Ranking minibinder variants against a putative acyltransferase domain protein

The target is a putative acyltransferase domain protein from Gammaproteobacteria.

Target sequence: MARAARKRGQTSGAEHPRYALEAWFDEGVFVGLSGCWQFAGYGYIEHLAIDDTLRSRGYGKQLLAQILTRAPLTILEIDPLTTAIAHKRLRFYQSMGFHANPWAHHHPSYHQGIADHELLVLSYPQPIDERQYQQFARDLGHEVMGRE

Starting binder sequence: MSFRETFERYLDELEEFDVDELARVGRGLDEVRELLDGLSREERRKVLVFFLFPIPGRYVTDEDFDEFAREVGVDPEKLRAAAEAFERRMRWQ

All structures and binding outcomes here come from computation, and none has been measured.

Round 1. E13L/G57S weakens predicted binding relative to the starting binder, our first template. Binder E13, in helix 1, only grazes target R6, K7 and R8, and the loop residue G57 just reaches target Y110. The model cannot place the variant reliably, and those faint contacts explain little, so neither mutation can be singled out.

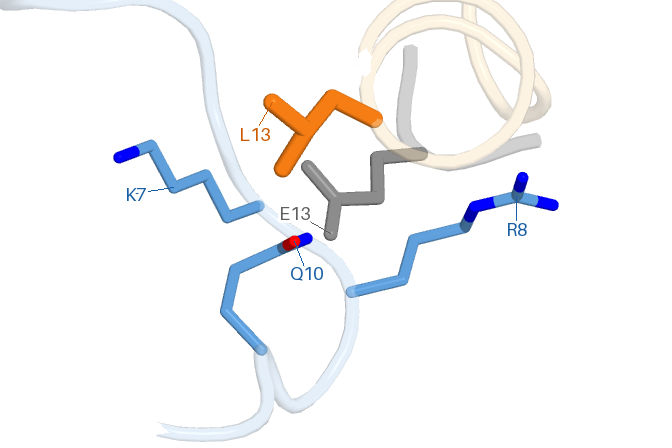
E13L overlaid on the template's pose near target K7, R8 and Q10, with the old side chain gray, the new one orange and target residues blue. Only one of the repeated predictions is pictured each time, with dashes for its possible hydrogen bonds; only those that persist from model to model count as bonds in the text.

Round 2. With W92R/Q93R, predicted binding is about the same, and the template stays. Binder W92 lies against target H47 and A49, whereas R92, in a shifted pose, meets target L119 and forms a salt bridge with D79. At position 93, arginine keeps the contacts with target Y93 and the L48 side chain, but loses I50 and the backbone pairing with L48. Gains and losses may roughly cancel.

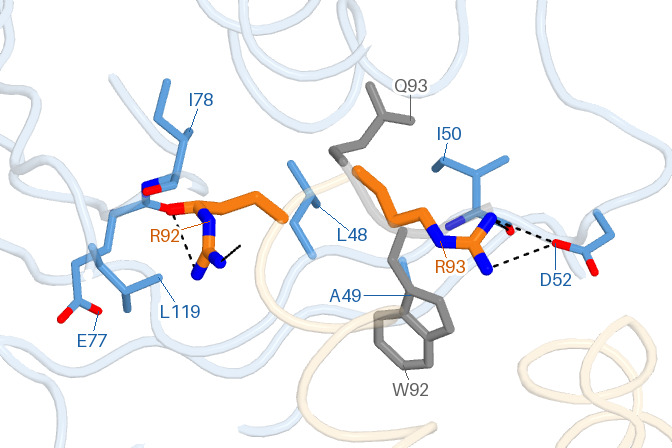
W92R/Q93R with target L48, A49, I50, D52, E77, I78 and L119.

Round 3. Y10E leaves predicted binding essentially unchanged and is not kept. The tyrosine, in binder helix 1, rests against target L21 and hydrogen-bonds to its backbone, while glutamate hardly reaches it and the pose shifts. In this template, the aromatic ring appears dispensable.

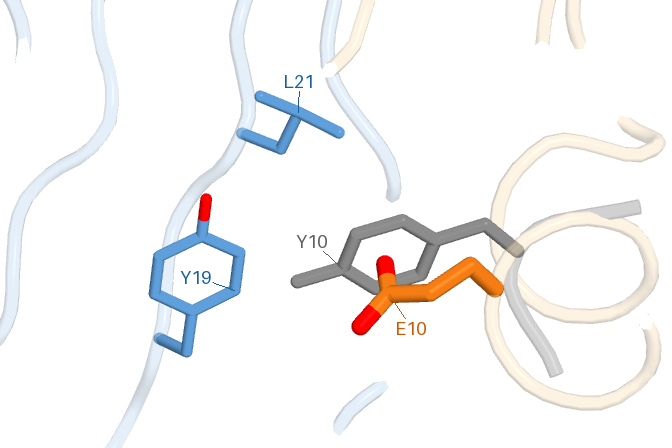
Y10E near target Y19 and L21, with the template overlaid on the variant's pose.

Round 4. Y10V/R89T makes no appreciable difference to predicted binding, so the template stands. Valine gives up target L21. Binder R89, in helix 6, forms a salt bridge with target D51 and a backbone hydrogen bond with D52, but threonine has no lasting partner. The shifted pose may compensate, since binder F17 now meets target L21 and binder R24 takes over the bond to D52.

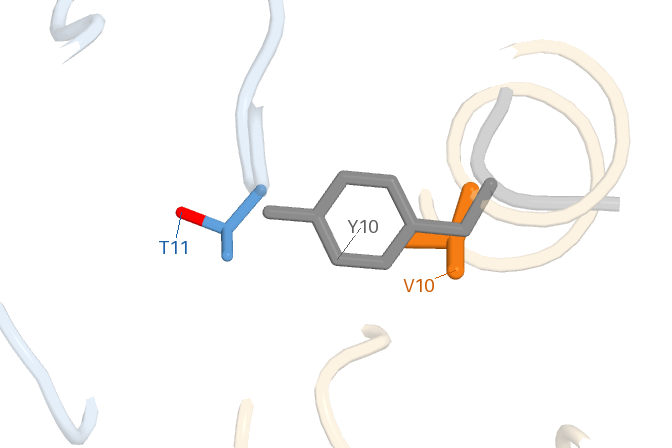
Y10V near target T11, with the template overlaid on the variant's pose.

Round 5. V25R/G57E is far less likely to bind, by the model. Binder V25, in helix 2, sits against target F30, and G57 lies at the edge of target Y110. No dependable pose emerges for the variant. A charge may suit the hydrophobic contact poorly, or the loop may need glycine, but this pair cannot separate the two effects.

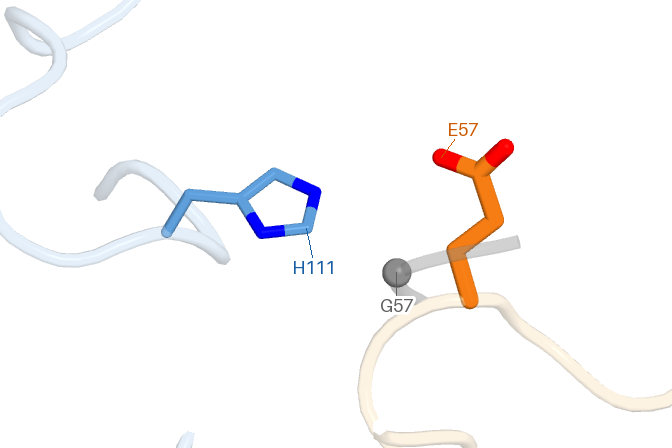
G57E overlaid on the template's pose near target H111.

Round 6. Predicted binding is weaker with Y10W/D18F. In the template, Y10 contacts target L21 and the loop residue D18 contacts target F25. Larger aromatic groups might seem suited to these nonpolar partners, yet the variant's placement is uncertain. Added bulk at either site is a possible cause.

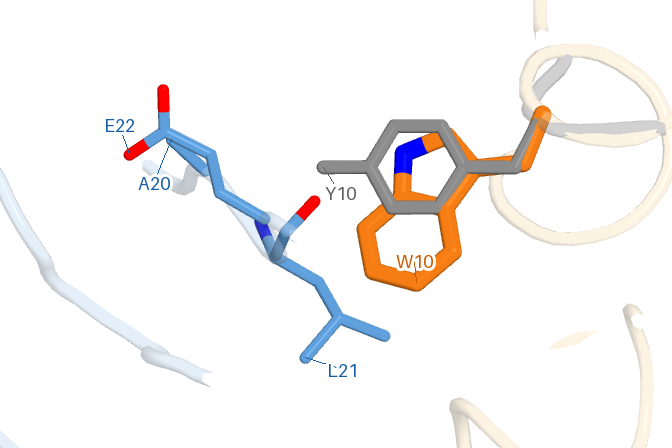
Y10W overlaid on the template's pose near target A20, L21 and E22.

Round 7. G57Y alone gives weaker predicted binding, again without a reliable pose. Glycine makes little contact with target Y110, so its value may lie in its small size or the backbone angles it allows. This fits all three variants that replace it, though only this one isolates the position.

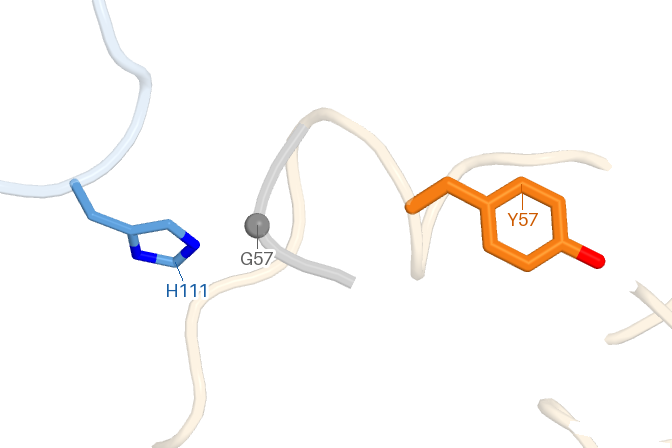
G57Y overlaid on the template's pose near target H111.

Round 8. E13R/R45V strengthens predicted binding and becomes the template. Where E13 only skims the target, R13 lies against target H16 and W37, forms a salt bridge with E143, and hydrogen-bonds through its backbone to R18 and Y19. The pose shifts, bringing binder F3 and T6 onto target Y110 while binder E21 and L22 leave target F30. Position 45, in helix 4, has no stable target contact before or after. The contacts thus point to R13, although the mutations are not tested separately.

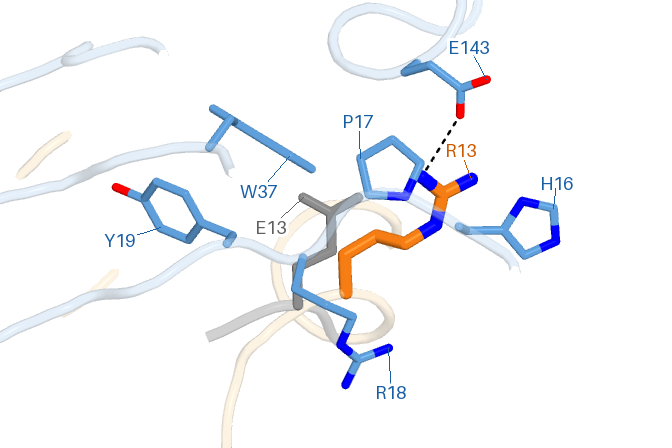
E13R among target H16, P17, R18, Y19, W37 and E143, with the earlier binder overlaid on the variant's pose.

Round 9. Against the new template, T6E/D12E is less likely to bind, by the model. Binder T6 nestles against target Y110 and M145, while D12, also in helix 1, only brushes target R18. Neither glutamate holds a contact, and binder M1, F3 and R9 lose packing as the pose shifts, suggesting that the start of the helix is displaced.

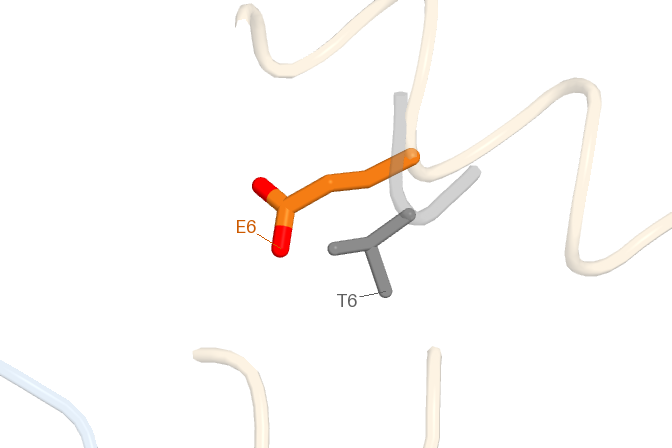
T6E from T6E/D12E, with the template overlaid on the variant's pose and no target residue close enough to draw.

Round 10. T6E by itself also weakens predicted binding. Position 6 again loses target Y110 and M145, and binder M1, F3 and R9 lose the same contacts, so the decline does not require D12E. A longer, charged side chain probably fits poorly against this aromatic ring and methionine.

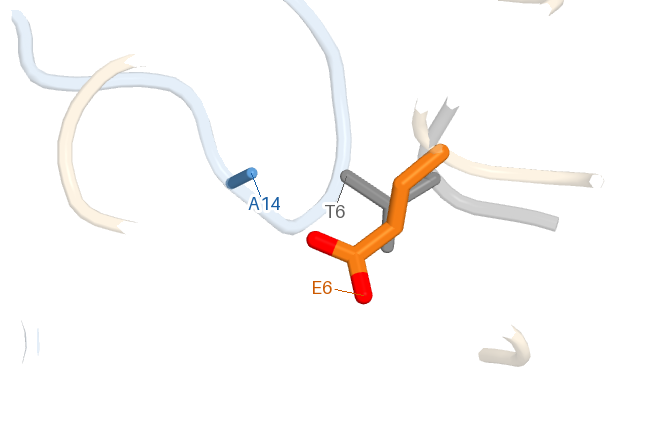
T6E near target A14, with the template overlaid on the variant's pose.

Round 11. For S2V/L14Q, predicted binding is weaker. Binder position 2 is peripheral with either side chain. The loop residue L14 touches target Y19 and hydrogen-bonds through its backbone to R18; glutamine keeps Y19 and adds L21 but lacks that bond. Packing also disappears elsewhere, including binder E15 against target A20. These losses may matter, but cannot be assigned to one mutation.

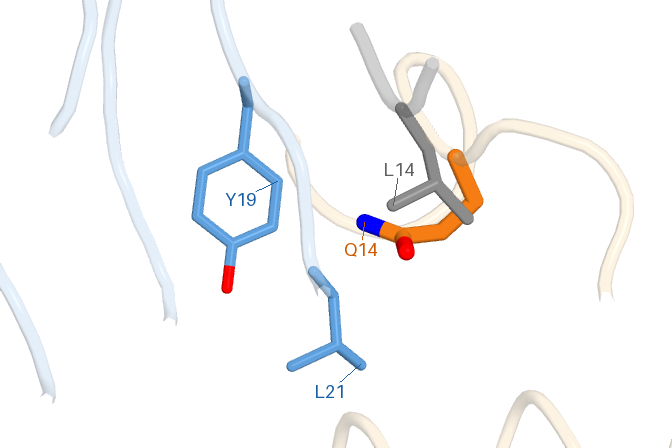
L14Q beside target Y19 and L21.

Round 12. L22F makes the design more likely to bind, by the model, and is carried into the template. Leucine, in binder helix 2, reaches only target A23, whereas phenylalanine spans target L21, E22, A23 and L33. The broad ring probably covers this largely nonpolar patch more fully. Farther away, binder I55 gains target H47, and binder R9 and G57 gain hydrogen bonds to target E143 and H117, respectively.

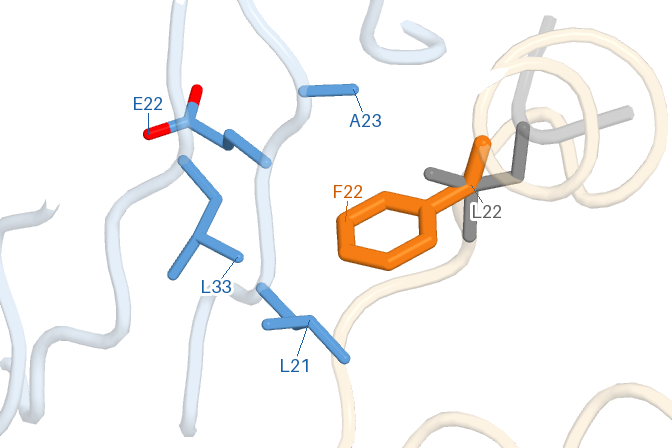
L22F with target L21, E22, A23 and L33.

Round 13. Predicted binding is far weaker with R89V. Valine loses the arginine's salt bridge to target D51 and backbone bond to D52, and the binder adopts a different pose. Threonine is tolerated here in round 4, alongside Y10V and on the starting template, so reliance on R89 seems to depend on whether other contacts can compensate.

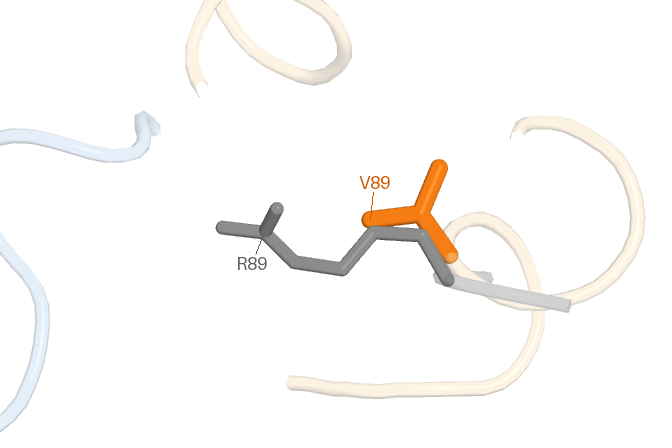
R89V, with the template overlaid on the variant's pose and no target residue close enough to draw.

Round 14. R58A weakens predicted binding. From its binder loop, R58 forms a salt bridge with target E46, hydrogen-bonds to Y44 and H107, and leans on Y110. Alanine retains none of this, and binder L52 and I55 lose their packing against target H47. The site appears to reward arginine's combination of reach, charge and hydrogen-bond donors.

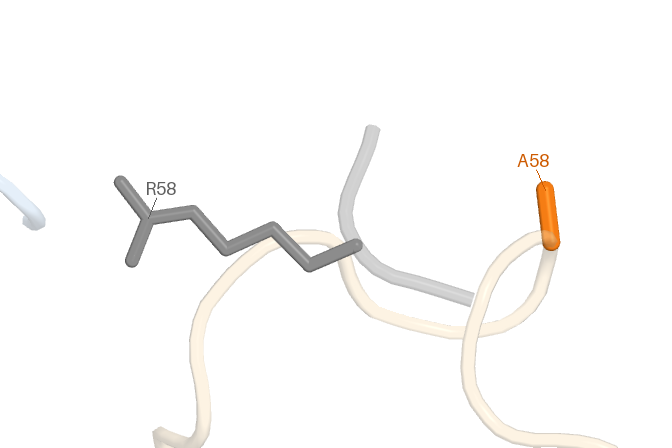
R58A, with the template overlaid on the variant's pose and no target residue within drawing range.

Round 15. By the model, R13W/T61L is much less likely to bind. Tryptophan touches target P17 and Y19 but lacks the arginine's hydrogen bonds and its salt bridge to target E143. In the binder loop, T61 contacts target H111 and leucine does not. Aromatic packing may be a poor substitute for the polar network around R13, though T61L could share responsibility.

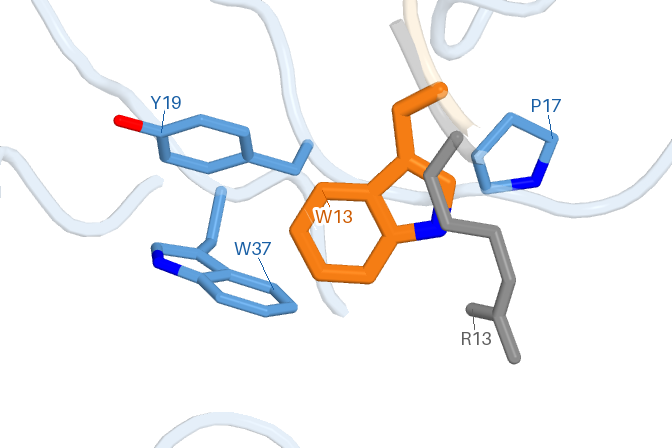
R13W near target P17, Y19 and W37, with the template overlaid on the variant's pose.

Round 16. F53I/R89K gives weaker predicted binding and is set aside. Binder F53, in helix 4, rests on target Y110, while isoleucine merely grazes target H47. Lysine preserves the salt bridge to target D51 and the backbone bond to D52, and touches F30. The lost aromatic contact is therefore the more apparent explanation, but a cost from lysine cannot be excluded.

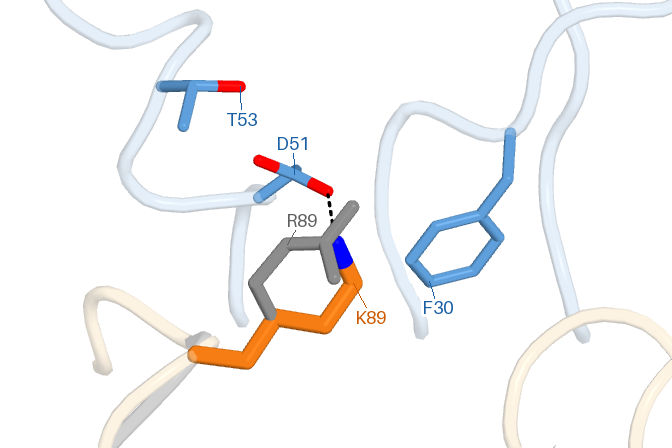
R89K with target F30, D51 and T53.

The best design is the template from round 12, carrying E13R/L22F/R45V. Its predicted binding is far stronger than the starting binder's, and its interface is modelled with confidence.

Final binder sequence: MSFRETFERYLDRLEEFDVDEFARVGRGLDEVRELLDGLSREERVKVLVFFLFPIPGRYVTDEDFDEFAREVGVDPEKLRAAAEAFERRMRWQ

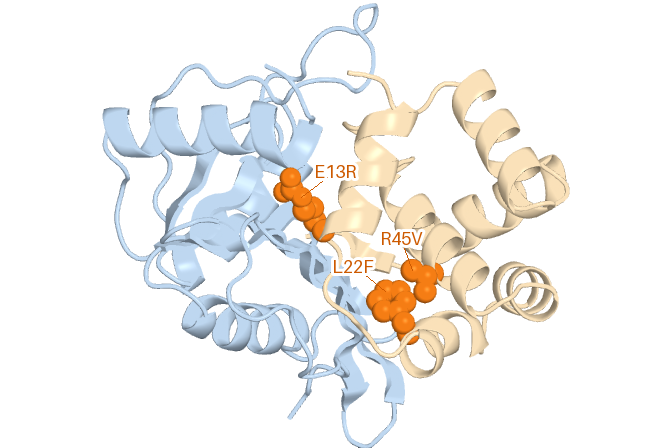
The whole final complex, with the target pale blue, the binder pale orange and side chains that differ from the start as orange spheres.

For this target, the predictions favor long, positively charged side chains at three acidic sites: binder R13 at target E143, binder R58 at target E46, and binder R89 at target D51. Single mutations support the last two in the final pose, while the evidence for R13 comes from paired changes.

They also favor phenylalanine at binder position 22, over the patch formed by target L21, A23 and L33, and a compact, uncharged residue such as threonine at binder position 6, against target Y110 and M145. Binder F3 and F53 add aromatic packing on Y110. Binder residues 90 to 93 run along target residues 47 to 52, partly through backbone hydrogen bonds, and the last two accept arginines in the starting template. Such tolerance may not transfer between poses: binder Y10, replaceable early on, ends up against target Y19, W37, E46 and V144.

The predictions argue against glutamate at binder position 6, replacing G57, and trimming R58 to alanine or R89 to valine. With less certainty, because the mutations come in pairs, they also disfavor a hydrophobic residue at binder position 13 and a charge at binder position 25, facing target F30.